Student: The target is a bacterial protein with a polymerase nucleotidyl transferase domain. What is its binding site like?

Tutor: It spans helices, strands and loops, mixing hydrophobic and charged side chains. All the structures and binding effects we discuss are computed predictions, not measurements.

Student: Here is the target: MSKQKILEQLKKYKEQNSFKYGINALGIFGSVARGQEKPDSDIDIFVKTETPNPFLAVHIKEDLEKLFLTHVDIVRIRENMSTYLKNRIDQEGIYVR

And the starting 69-residue minibinder, our first reference: HKTPVERRVERLIARARRLLDRLGERAGEIEEVLRGEVEIKARRYERATEEDSLEIFASDLEDWVAFLQ

Here is the predicted structure of the unmutated complex.
């Protein structure tokens, strides 16, 4: 699945599920965001939710794995997150609207 | 042999397991679900060799450890 198709599907997912999961921000980073994905690449997703409930991230991960038919990694954006990941998302992250 | 991020992931896994052991004495079904998630990540760590994947594992484990405390 191409980067643009992933972003289109992710935008639709956010529109349909943001109230359900309290999604304030959603996007991709990593190899897909860089246009360097391989057929077996994970899709790296970042999300910001209103609450720090890790069960929400599990549900979002499961939903997106069904949508994309591949493994999805979820990173929850938070104030005290890894500076390495924060910088990677700042540099290469692509938000959906 | 092991990089700093690999050592951090291993320490986070061990800490999450200890917290879940304490929680299991009090929480039952909720502990079982959370332990499943931690063990899935531990198995993926054993297969992961890329630094980005390890940083993501560490970040997720930190979130779970904070939740469990």
């Amino acid at each position: 699945m191409s980067k643009q198709k992933i972003l289109e599907q992710l935008k639709k997912y956010k529109e349909q599920n943001s109230f359900k999961y309290g999604i304030n921000a959603l996007g991709i980073f990593g190899s897909v965001a860089r246009g360097q994905e391989k057929p077996d690449s994970d899709i790296d997703i970042f999300v910001k939710t209103e609450t720090p409930n890790p069960f929400l991230a599990v549900h979002i991960k499961e939903d997106l794995e069904k949508l994309f038919l591949t493994h999805v990694d979820i990173v929850r954006i938070r104030e005290n997150m890894s500076t390495y990941l924060k910088n990677r998302i700042d540099q290469e992250g692509i938000y959906v609207r | 042999h092991k990089t700093p991020v690999e050592r951090r992931v291993e320490r986070l896994i061990a800490r999450a397991r200890r917290l879940l052991d304490r929680l299991g004495e009090r929480a039952g079904e909720i502990e079982e679900v959370l332990r499943g998630e931690v063990e899935i990540k531990a198995r993926r760590y054993e297969r992961a060799t890329e630094e980005d994947s390890l940083e993501i594992f560490a970040s997720d484990l930190e979130d779970w450890v904070a939740f469990l405390q």

Where does Arg44Asn+Phe67Ile stand relative to the reference?

Tutor: Behind it in predicted binding. Binder Arg44, on helix 2, forms salt bridges with target Asp42 and Asp73, while binder Phe67, on helix 3, rests against target Pro54 and Phe55. The variant has no reliable placement, and either loss could be responsible.

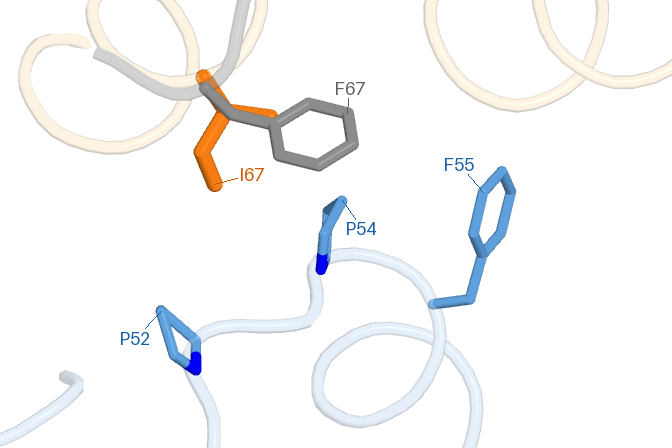
Phe67Ile beside target Pro54 and Phe55, with the old side chain gray, the new one orange and target residues blue. Here and below, any dashes link polar atoms that lie close in one sampled model; the text goes by what most predictions agree on, which may be fewer bonds.

Student: What happens to binding with Gly28Arg+Ser59Leu?

Tutor: It likely goes down. The binder's loop residue Gly28 has no steady contact, but its Ser59, on helix 3, hydrogen-bonds to target Arg78. Leucine lacks that hydroxyl and may crowd the spot, though the variant's position is uncertain.

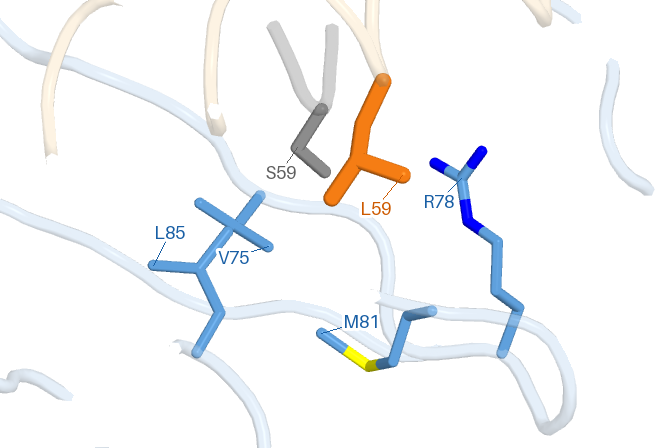
Ser59Leu near target Val75, Arg78 and Leu85.

Student: Does Glu55Leu improve or worsen binding?

Tutor: Neither; the prediction looks neutral. On binder helix 3, glutamate lies against target Tyr84 and Leu85, and leucine keeps the Tyr84 contact. The charge seems dispensable.

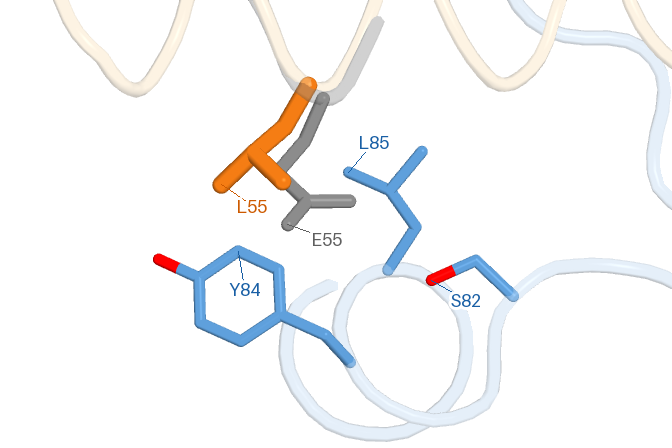
Glu55Leu with target Ser82, Tyr84 and Leu85.

Student: Would you expect Phe57Asp+Asp63Leu to destabilise the complex?

Tutor: No, stability likely stays the same. On binder helix 3, Leu63 touches target Arg76 and Arg78 but loses aspartate's salt bridges to them. Position 57, previously without steady contact, puts a negative charge near target Asp73, and binder Arg44 and Trp64 lose contacts. A new bridge from binder Glu62 to target Arg78 may compensate.

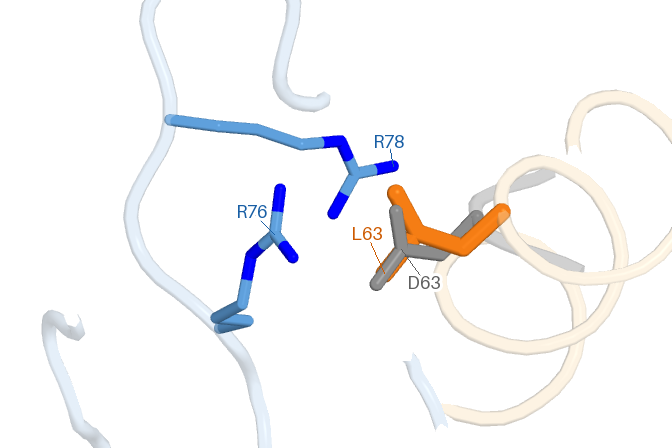
Asp63Leu beside target Arg76 and Arg78.

Student: Does Glu55Ile bind more tightly than the reference?

Tutor: No, it is predicted to bind about as tightly. Isoleucine touches target Tyr84 and Leu85 as glutamate does, again suggesting that charge matters little here.

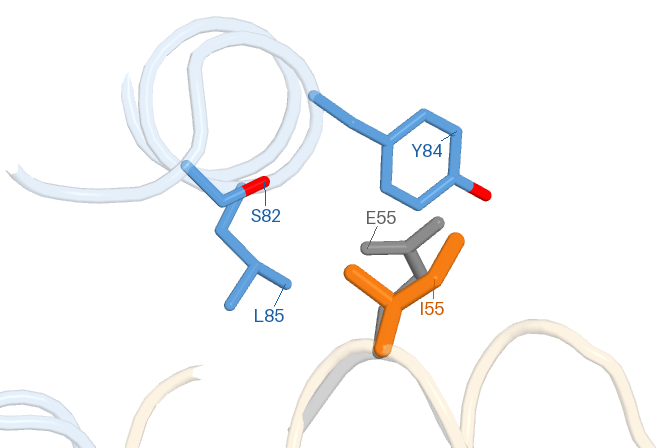
Glu55Ile with target Ser82, Tyr84 and Leu85.

Student: Does Ile56Ser+Ser59Thr damage the interface?

Tutor: Yes, binding likely suffers. Binder Ile56, on helix 3, nestles against target Phe29, Asp73 and Val75. Serine offers less surface, while threonine adds bulk near target Arg78. No dependable complex emerges, and the two effects cannot be separated.

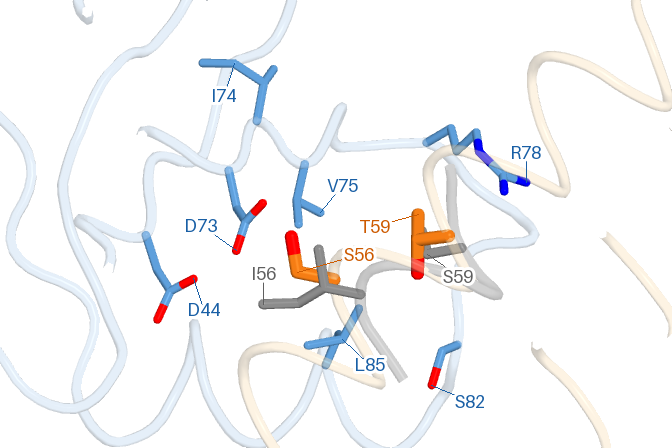
Ile56Ser+Ser59Thr near target Asp73, Val75 and Arg78.

Student: Where does Ile56Lys stand?

Tutor: Level with the reference, as modelled. Lysine gives up target Phe29 but keeps Val75, reaches Leu85 and forms salt bridges with Asp44 and Asp73. Binder Arg44 loses its own bridge to Asp73, perhaps cancelling the gain.

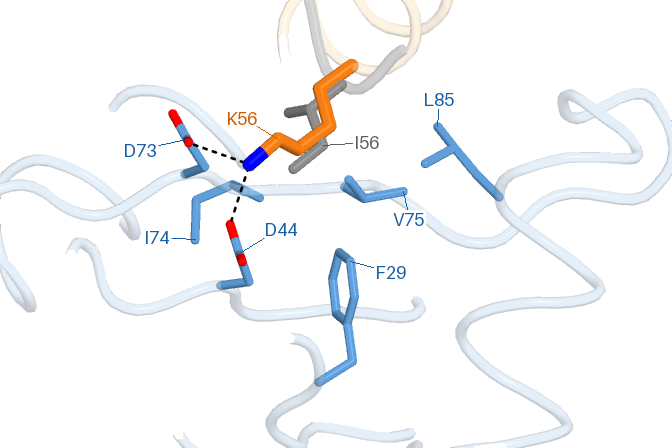
Ile56Lys among target Phe29, Asp44, Asp73 and Val75.

Student: What happens to binding with Phe67Asn?

Tutor: It likely drops, and the variant cannot be placed confidently. A small polar amide probably cannot replace the aromatic ring against target Pro54 and Phe55.

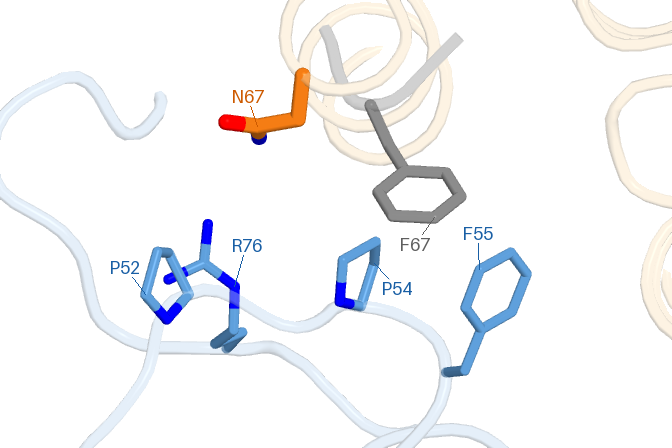
Phe67Asn beside target Pro54 and Phe55.

Student: Can you tell me whether Ser53Arg improves or worsens binding?

Tutor: It greatly improves predicted binding and becomes the reference. Serine, on binder helix 3, has no steady contact, whereas arginine forms salt bridges with target Asp42, Asp44 and Asp73. Its length and positive charge apparently suit this acidic cluster.

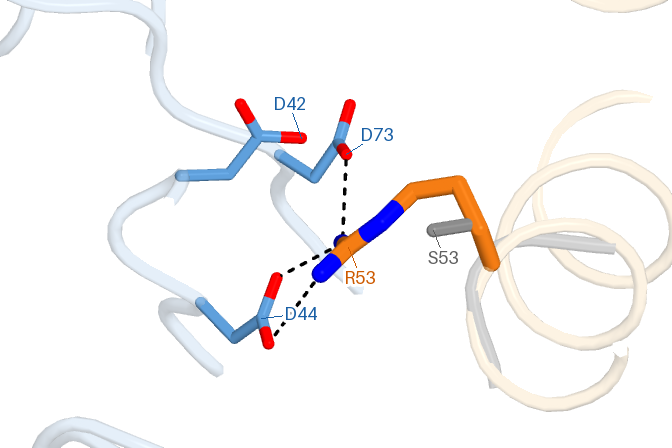
Ser53Arg with target Asp42, Asp44 and Asp73.

Student: Would you expect Trp64Ile to destabilise the complex?

Tutor: No, it is likely much more stable, so this mutation joins Ser53Arg in the reference. Both side chains meet target Pro54 from helix 3. A like-charge pairing between binder Glu37 and target Glu62 disappears, and the smaller residue may fit more easily, but the contacts hardly explain so large a gain.

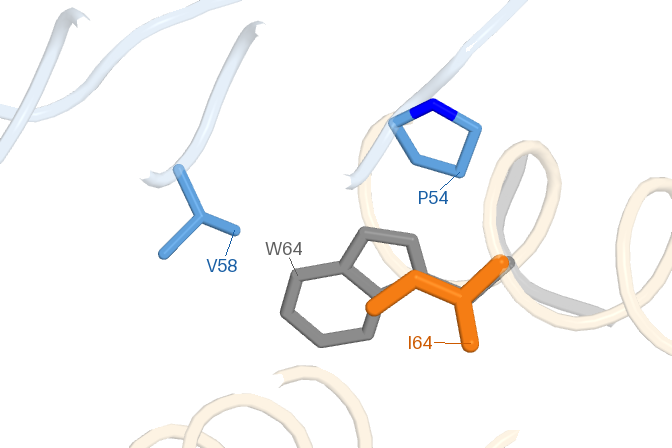
Trp64Ile near target Pro54 and Val58.

Student: Does Arg44Asn+Asp63Ser bind more tightly than this reference?

Tutor: No, far less tightly, by prediction. Binder position 44 lets go of target Asp42, His71 and Asp73. Position 63 exchanges its salt bridges with target Arg76 and Arg78, and its packing, for a hydrogen bond to Arg76. Losing charge pairing at both sites probably hurts, despite new contacts around target Tyr84.

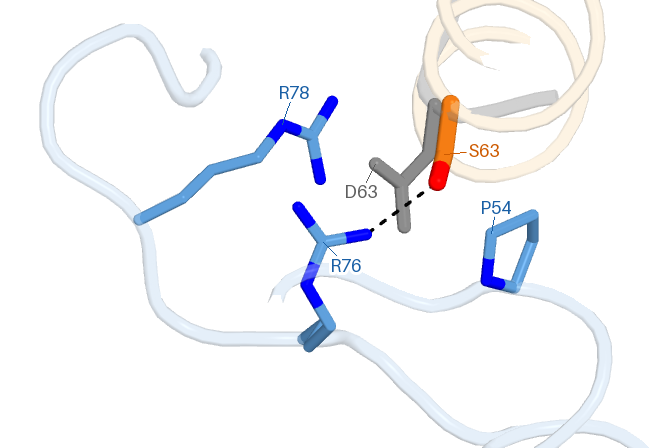
Asp63Ser with target Pro54, Arg76 and Arg78.

Student: Does Arg44Asn alone damage the interface?

Tutor: Yes, binding likely suffers. Short, neutral asparagine again loses the target's aspartates and His71. The setback is smaller than the pair's, suggesting that Asp63Ser adds its own cost.

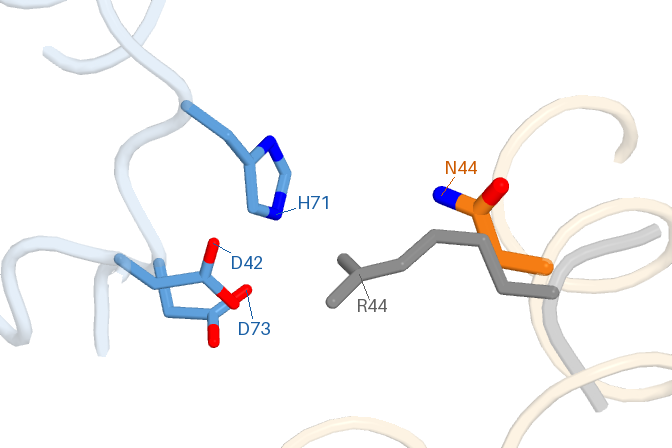
Arg44Asn beside target Asp42, His71 and Asp73.

Student: Where does Glu55Ala+Ser59Arg stand?

Tutor: Far behind the reference in the predictions, with no trustworthy placement. Alanine shortens the side chain touching target Tyr84, and arginine puts bulk and like charge where serine bonds to target Arg78. Either could contribute.

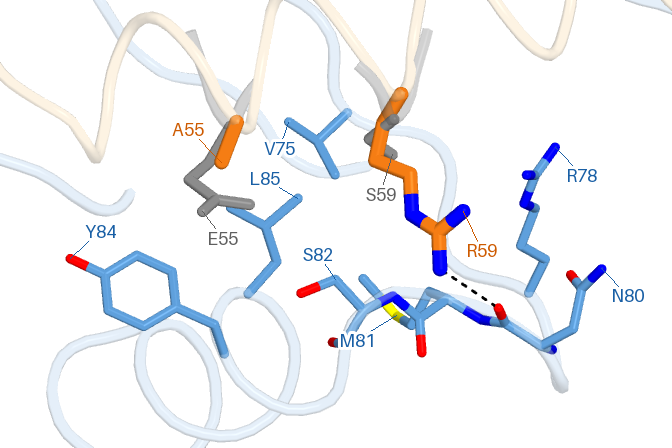
Glu55Ala+Ser59Arg near target Arg78, Tyr84 and Leu85.

Student: What happens to binding with Ser59Lys+Ile64Leu?

Tutor: It likely falls sharply, leaving the binder's position unresolved. Lysine replaces serine beside target Arg78, and leucine reshapes the side chain facing target Pro54. Every variant changing binder Ser59 falls behind, which implicates it, but each carries a second mutation.

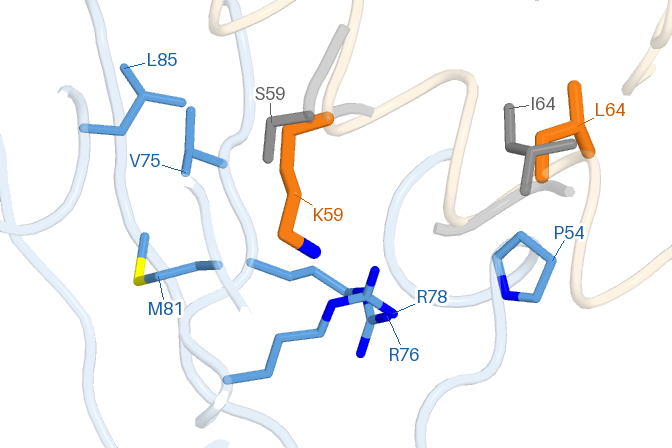
Ser59Lys+Ile64Leu near target Pro54, Val75 and Arg78.

Student: Does Ile40Gln improve or worsen binding?

Tutor: Neither; it is predicted to be neutral. Isoleucine, on binder helix 2, only grazes target Lys61, and glutamine merely brushes Lys61 and His71, so the position seems peripheral.

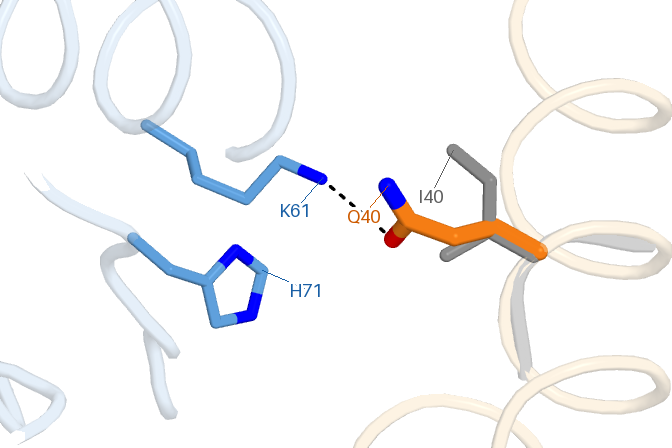
Ile40Gln with target Lys61 and His71.

Student: Would you expect Asp60Val to destabilise the complex?

Tutor: Yes, severe destabilisation is expected, and no clear binding arrangement emerges. Aspartate, on binder helix 3, has only glancing contact with target Ile74 and Val75, so the contacts leave this unexplained.

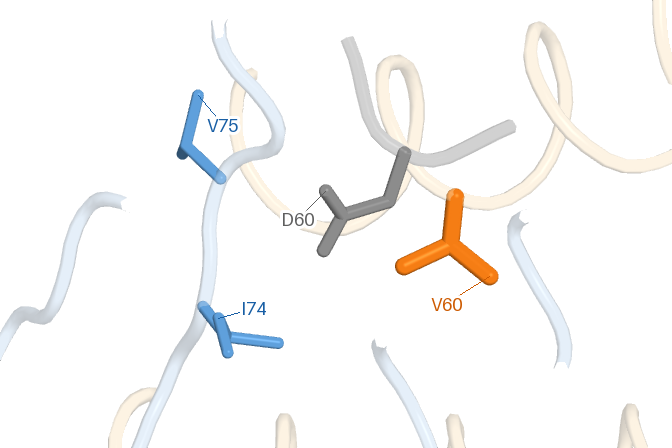
Asp60Val, laid onto the reference's pose, beside target Ile74 and Val75.

Student: Does Leu34Tyr+Arg44Gln bind more tightly?

Tutor: No, computed binding is far weaker. On binder helix 2, tyrosine keeps leucine's contacts with target Pro54 and Phe55 and adds a hydrogen bond to the Phe55 backbone. Glutamine still bonds to target His71 but loses arginine's salt bridges, and binder Glu37 again nears target Glu62. The lost charge is a plausible cause, though tyrosine may contribute.

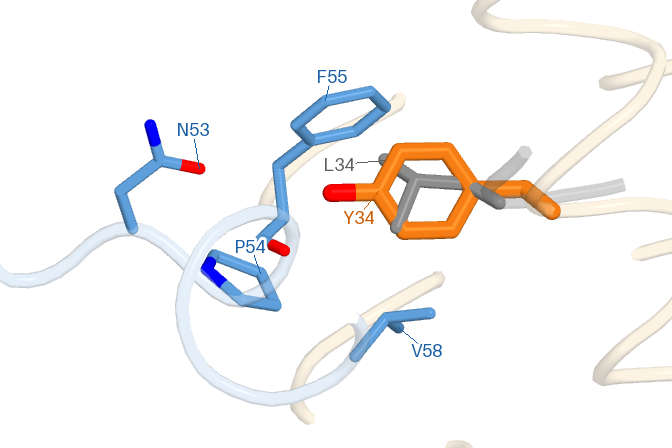
Leu34Tyr near target Pro54, Phe55 and Val58.

Student: Does Asp52Leu+Asp60Ile damage the interface?

Tutor: No, it likely benefits binding, and both helix 3 mutations enter the reference. Binder position 52 trades a hydrogen bond with target Tyr84 for packing against Arg88, and binder Ile60 settles onto target Ile74. Elsewhere, binder Lys41 gains a salt bridge with target Asp73. Neither mutation is isolated, and given Asp60Val, hydrophobicity at position 60 cannot be the whole explanation.

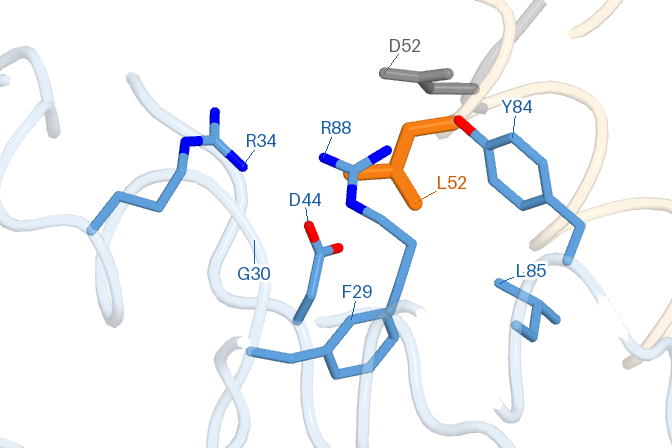
Asp52Leu near target Phe29, Tyr84 and Arg88.

Student: Which design is best overall?

Tutor: Asp52Leu+Ser53Arg+Asp60Ile+Trp64Ile, predicted to bind far better than the start, with a confidently modelled interface: HKTPVERRVERLIARARRLLDRLGERAGEIEEVLRGEVEIKARRYERATEELRLEIFASILEDIVAFLQ

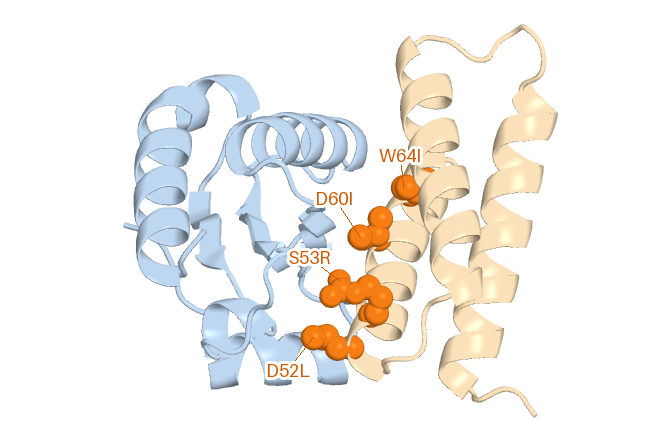
The final complex, with the target pale blue, the binder pale orange and side chains that differ from the start as orange spheres.

Student: So what does this target want from a binder?

Tutor: The predictions favor arginines at binder positions 44 and 53, facing the target's acidic cluster of Asp42, Asp44 and Asp73. They favor hydrophobic cover around target Pro54 and Phe55, from binder Leu34, Phe67 and isoleucine rather than tryptophan at 64. Near target Arg76 and Arg78, the best design keeps its small Ser59 and acidic Asp63, though leucine at 63 is tolerated in one pairing. Binder Leu52 and Ile60 are supported only together, while positions 40, 55 and 56 allow some change.

They argue against neutral amides at binder position 44, asparagine at 67, valine at 60 and, less certainly, anything larger than serine at 59.